Interface edits in a minibinder against a bacterial Hsp90 ATPase activator homologue

The target was a bacterial Activator of Hsp90 ATPase homologue 1/2-like C-terminal domain-containing protein.

Target sequence: MNDQLSMFGEPENKPAQKLTKASLSKTIPVSAEKLYDRWLIPTFAGNWMFGEHMGDDGVGDMNNEVRPGGAFNYTVIRKGCEIVCSGEYEVIDRPNRLSFSWLENGEQTGLSAVEIQLEQAEEKTKLRVTLHVDRAIADDPSPIKQEWELRCKRLAAQLSRV

Starting minibinder, 84 residues: MTLLEKFELLKKINTQEIEILVKIYNFLQDQVEEIIKKNKGKNEEALKELKKAYKEVVDLLEEQIHKNQEGVLLYAELIEKAKQ

A model of the two together, with the target as the first chain:
Amino acid sequence: MNDQLSMFGEPENKPAQKLTKASLSKTIPVSAEKLYDRWLIPTFAGNWMFGEHMGDDGVGDMNNEVRPGGAFNYTVIRKGCEIVCSGEYEVIDRPNRLSFSWLENGEQTGLSAVEIQLEQAEEKTKLRVTLHVDRAIADDPSPIKQEWELRCKRLAAQLSRV
Amino acid sequence: MTLLEKFELLKKINTQEIEILVKIYNFLQDQVEEIIKKNKGKNEEALKELKKAYKEVVDLLEEQIHKNQEGVLLYAELIEKAKQ
């Protein structure tokens, strides 16, 4: 049985990781609790993470186990093809911090993890998104950062409505 | 019913309530946006009153949704402890 081999047996044989961080921030006139839950409630998250602003034709099934180590899955229709965007939660510290991994169709995209930090001051919350990018897979992190800028712009716009 | 089964049920109830409340939220948002669009440049005082009333309803929905989400996280934690 070799279910643990890749974790313990071959770290020295993997290509050197080129880990880097790209970050973005926005200040949004909502509470940290409201902003945080827009990341975790599937029907809210599905409305800003995916859609026409990302070139998507639609969003299908959404599954979400909200706990550390829990998995999420969003089925997205993009250019007529089904893509499953998935990951696992690492940190759930409502309403301050959230982090999770990111896969598309079970494969690495170069985006290895997303981390958010929320800091509320009065009626506004600063959202900081840190994107952990493995440049061995995605040599230029700029396209990944641009995708998440579009997502966060949509998130802010939806939260600015009434 | 076991303690674990009670926690699973309470988590499920909170999740189902969120689903219902988000459906109501989305329906109201769509209807209000349609009304505003059809009346842009007309009836501005009535639209202002509509937006105010809508904001009051949305604030209540958001408050309840976020209380239910706090419950989901609580019972998810309790479920994990009960499995030990």

Nothing was tested at the bench, and all structures and effects on binding are a model's predictions.

The first candidate combined Q29→W in binder helix 1 with I65→N in helix 2, and was predicted to bind far more weakly than the starting design. Q29 had rested against target R161, and I65 against target F44. The model could not place the edited binder reliably. A polar asparagine may have been a poor partner for the aromatic ring, or tryptophan too bulky, but the two effects could not be separated.

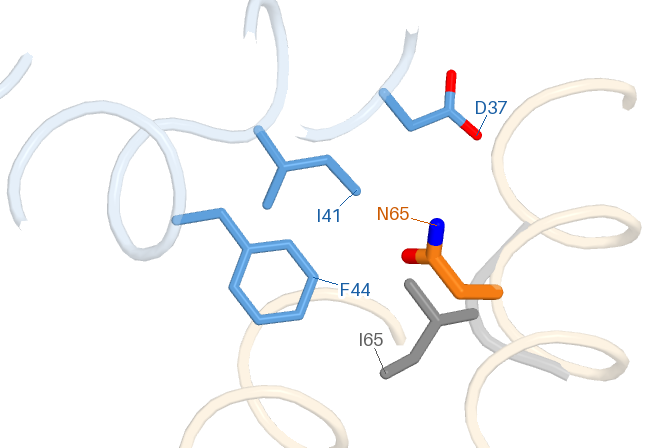
I65→N with the variant laid onto the earlier pose, showing the old side chain in gray, the new in orange and target D37, I41 and F44 in blue. Throughout, dashed lines are the polar contacts of just the one model drawn; the discussion ignores those that don't recur across predictions.

Q69→Y, in helix 2, made a much poorer predicted binder. The glutamine had packed against target D37 and I41, and with tyrosine no dependable complex emerged. The rigid ring probably did not fit the space beside these residues.

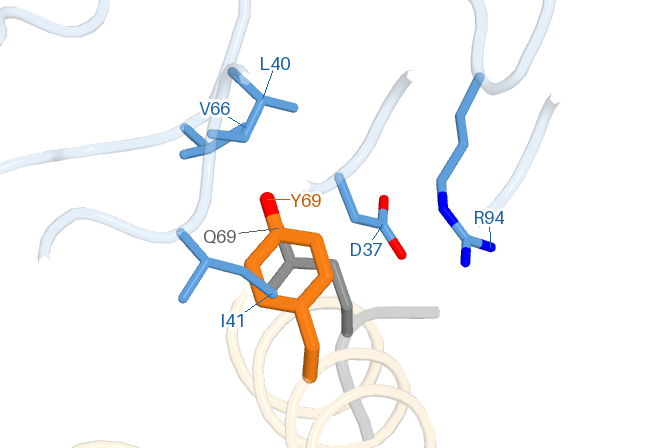
Q69→Y among target D37, L40, I41, V66 and R94.

I65→M was predicted to impair binding. Methionine lay against target F44 as isoleucine had, but binder Q69 lost its packing with target I41, and binder E80 its packing with target R67. A longer, unbranched side chain may have altered how helix 2 sat on the target.

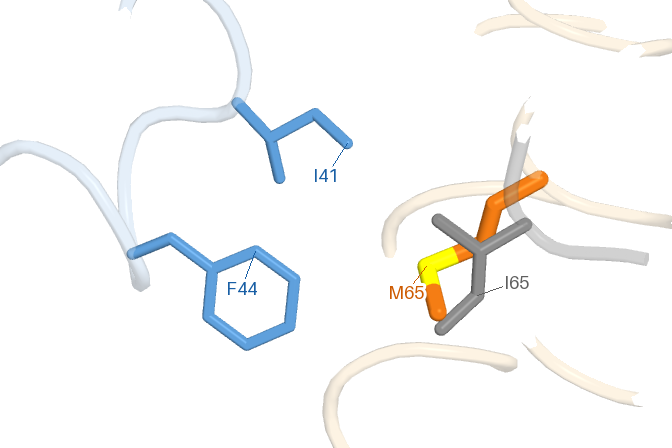
I65→M beside target I41 and F44.

With V22→D in helix 1 and K51→Y in helix 2, the design was less likely to bind, by the model. Position 22 traded hydrophobic contact with target F44 for hydrogen bonds to the side chain and backbone of target T43, while position 51 went from grazing target V162 to grazing R161. New contacts appeared elsewhere, including a salt bridge from binder E63 to target K34, but binder I18 left target I41 and binder E33 lost its salt bridge to R161. The added polar contacts apparently did not repay the losses.

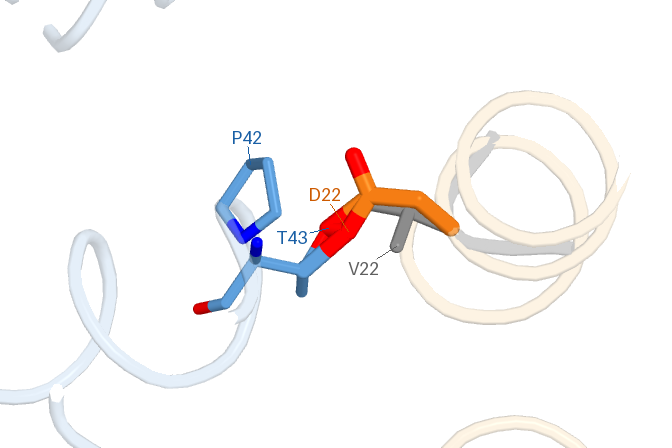
V22→D near target P42 and T43, with the old binder laid onto the new pose.

The candidate carrying I18→V, in helix 1, was predicted to bind more tightly and became the current lead. Valine, one carbon smaller, kept the hydrophobic contact with target I41, and farther along the helix binder D30 gained a salt bridge to target R161. The smaller side chain may have let the helix settle more favorably, although the local contacts alone did not explain the gain.

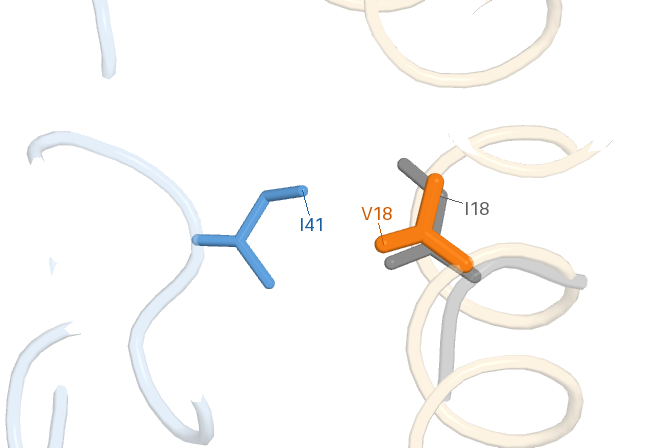
I18→V next to target I41.

Binder E33→D, in helix 1, left predicted binding about the same and was not kept. Aspartate formed a salt bridge with target R161 just as glutamate had. The long, flexible arginine could presumably reach a carboxylate on either length of side chain.

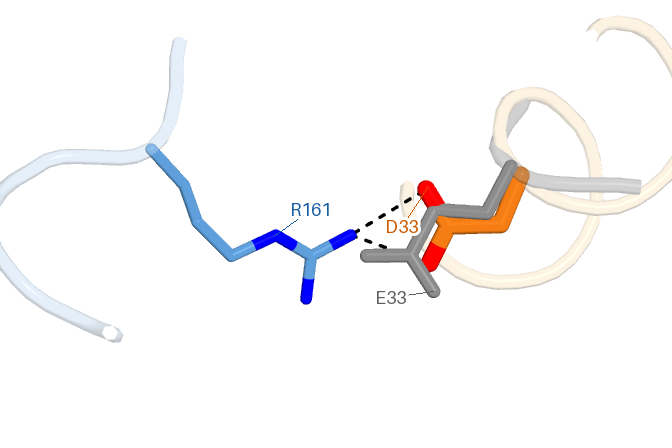
Binder E33→D and target R161, with the old binder laid onto the new pose.

Together, V22→R and Y54→W were predicted to impair binding severely. In the current lead, V22 packed against target T43 and F44, and Y54 in helix 2 against target V162. The candidate had no trustworthy docked arrangement from which to read new contacts. Both edits added bulk and one brought a charge to a largely nonpolar contact, so either could have been responsible.

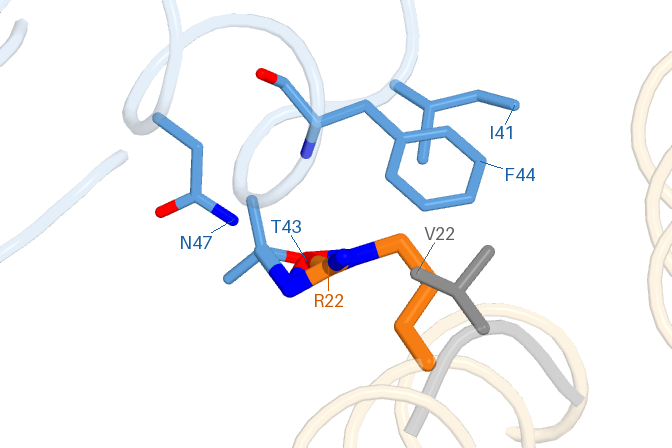
V22→R with target I41, T43, F44 and N47.

Q29→Y gave an essentially equal predicted binder, and the current lead stood. Glutamine had packed against target R161 and hydrogen-bonded to its side chain and backbone. Tyrosine kept only the packing, and the salt bridges from binder D30 and E33 to R161 disappeared, as did that from binder E80 to target R67. Contact between the aromatic ring and the arginine may have offset these losses.

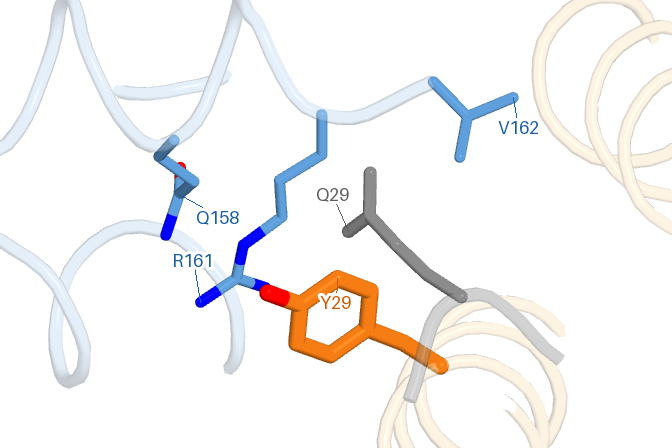
Q29→Y near target Q158, R161 and V162.

A candidate pairing D30→E with Q69→R was far less likely to bind, by the model. D30 had formed a salt bridge with target R161, and Q69 had lain against target D37 and I41; after the edits, the binder's placement was uncertain. Because D30→E preserved the charge, a long, charged arginine beside hydrophobic I41 seemed the likelier cause, despite the nearby acidic D37. Neither edit was tried alone.

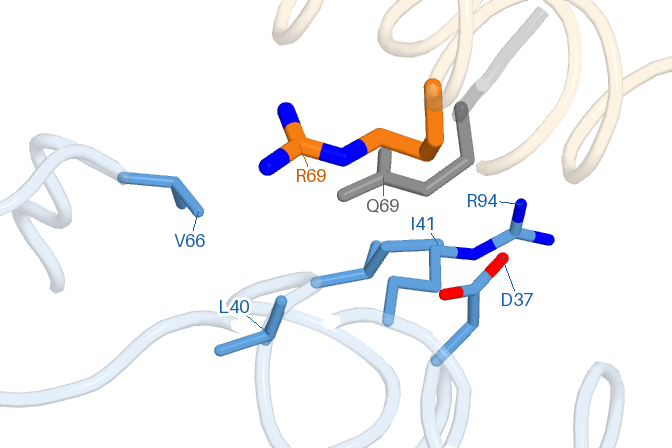
Q69→R among target D37, L40, I41, V66 and R94.

Y25→V in helix 1, combined with Q69→M, produced a far better predicted binder, which became the current lead. Valine kept the contact with target F44 but gave up the tyrosine's hydrogen bond to target R38, and binder Y54 no longer packed against target V162. Methionine retained the contacts with target D37 and I41 and also reached L40. A flexible, nonpolar chain plausibly suited this leucine and isoleucine surface better than an amide, though the gain could be assigned only to the pair of edits.

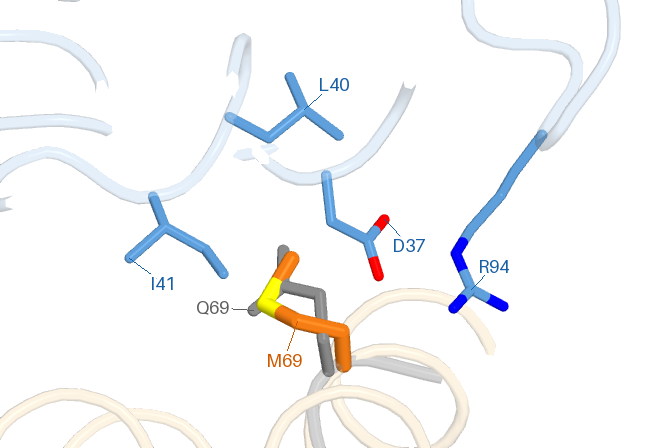
Q69→M with target D37, L40, I41 and R94.

With binder E33→S, the design was predicted to bind much more weakly. Serine made no lasting contact in place of the salt bridge to target R161, and binder Q29 and D30 also lost interactions with that arginine. Since aspartate had been tolerated, a negative charge at position 33 appeared to help hold this polar cluster together. The lost salt bridges were probably not the whole explanation, because Q29→Y had shed them without penalty in an earlier lead.

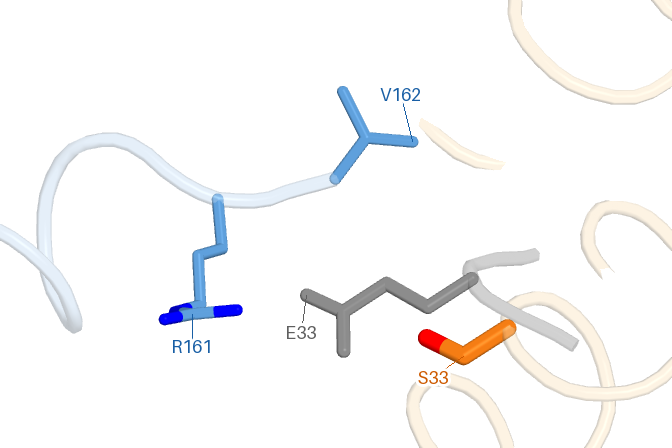
Binder E33→S near target R161 and V162.

A76→E, in helix 2, made little difference to predicted binding and was set aside. Alanine had only brushed target V66 and R67. Glutamate packed against R67 without forming a salt bridge, while binder K11 gained a hydrogen bond to the V66 backbone and binder L73 lost its packing with V66. The changes along this target loop seemed to cancel out.

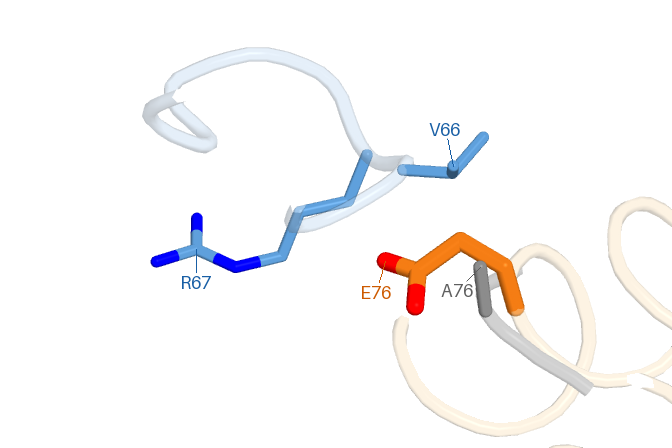
A76→E beside target V66 and R67.

D30→W, in helix 1, resulted in a poorer predicted binder. The salt bridge to target R161 was gone, tryptophan found no stable partner, and binder Q29 lost a hydrogen bond to the same arginine. The large ring apparently offered nothing to replace the complementary charge.

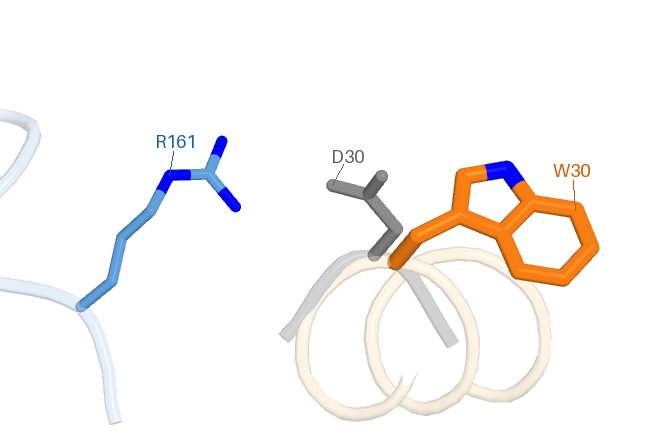
D30→W and target R161.

I65→M, now made in the lead carrying V18, V25 and M69, was predicted to impair binding greatly. Isoleucine had only light contact with target I41 here, whereas methionine packed against both I41 and F44, and binder V32 lost contact with target V162. As in the starting design, methionine came with a loss elsewhere, suggesting that its local fit disturbed the wider interface.

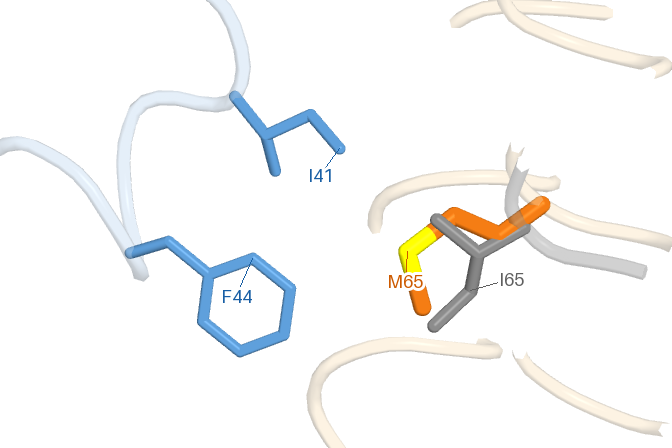
I65→M next to target I41 and F44.

The V25→M candidate was less likely to bind than the current lead, by the model. Both side chains packed against target F44. Binder Y54 replaced binder V32 against target V162, binder K11 gained a hydrogen bond to the backbone of target V66, and binder Q29 lost one to target R161. Compact valine may have seated this part of the helix better than the longer methionine.

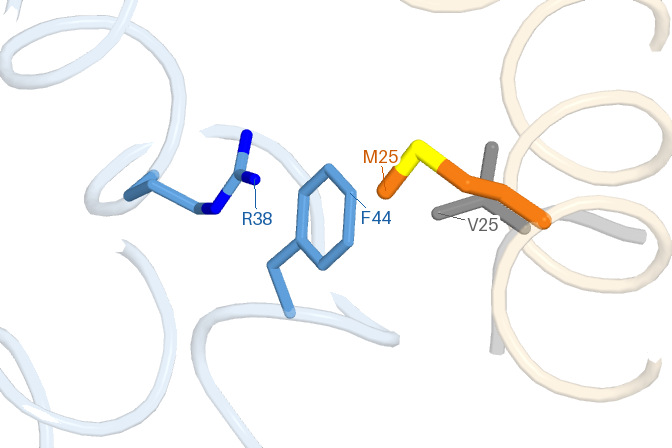
V25→M with target R38 and F44.

K51→Y on its own was predicted to weaken binding. Lysine had scarcely reached target V162, while tyrosine packed against it and binder V32 lost its contact there. Gains between binder K11 and target V66, and between binder L73 and target L40, did not compensate. The ring may have displaced a more useful hydrophobic contact.

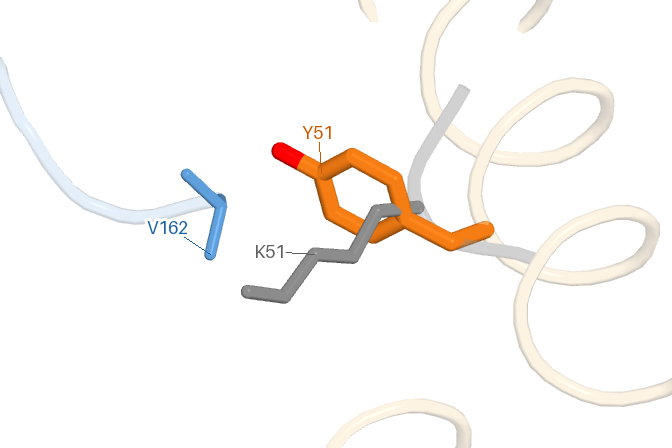
K51→Y beside target V162.

V22→A was predicted to improve binding and was carried forward. Alanine still packed against target T43 and F44. Binder E19 gained packing with target P42 and a hydrogen bond to the T43 backbone, and binder K11 bonded to the backbone of target V66, although binder H66 lost its contacts with target K34 and D37. The small side chain probably let helix 1 approach more closely, a reading consistent with the poorer candidates that contained aspartate or arginine here.

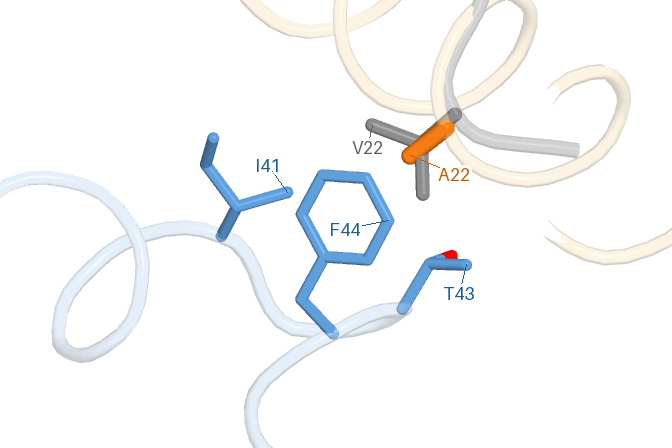
V22→A near target I41, T43 and F44.

That candidate was the best overall. It carried I18→V, V22→A, Y25→V and Q69→M, had a confidently modelled interface, and was predicted to bind far more tightly than the starting design.

Final sequence: MTLLEKFELLKKINTQEVEILAKIVNFLQDQVEEIIKKNKGKNEEALKELKKAYKEVVDLLEEQIHKNMEGVLLYAELIEKAKQ

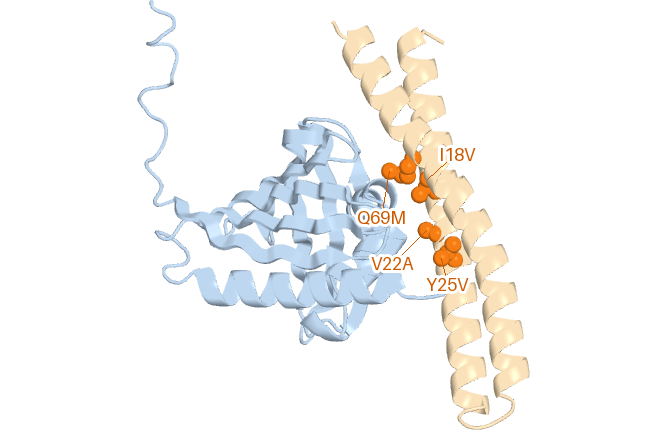
The whole final complex, with the target in pale blue, the binder in pale orange and side chains that differ from the start as orange spheres.

Against this target, the predictions favored compact hydrophobic side chains on binder helix 1 facing target I41, T43 and F44: valine at 18, alanine at 22 and valine at 25. On helix 2 they favored isoleucine at 65 and methionine at 69, the latter reaching target D37, L40 and I41, although M69 was introduced only together with V25. Around this core, they favored acidic residues at binder 30 and 33 facing target R161, with glutamine or tyrosine at 29. In the final model, binder V32 also lay against target V162, binder E62 paired with target K34 and R38, and binder K11 and E19 hydrogen-bonded to the target backbone, but none of these positions was edited.

The predictions argued against tyrosine at binder 69 or 51, methionine at 25 or 65, and removal of the acid at 30 or 33. Charged residues at 22 or 69 and asparagine at 65 also fared poorly, though only in paired edits. Overall, the model favored a close, uncrowded hydrophobic fit bordered by complementary charges, and added local contact often came at the expense of contacts elsewhere.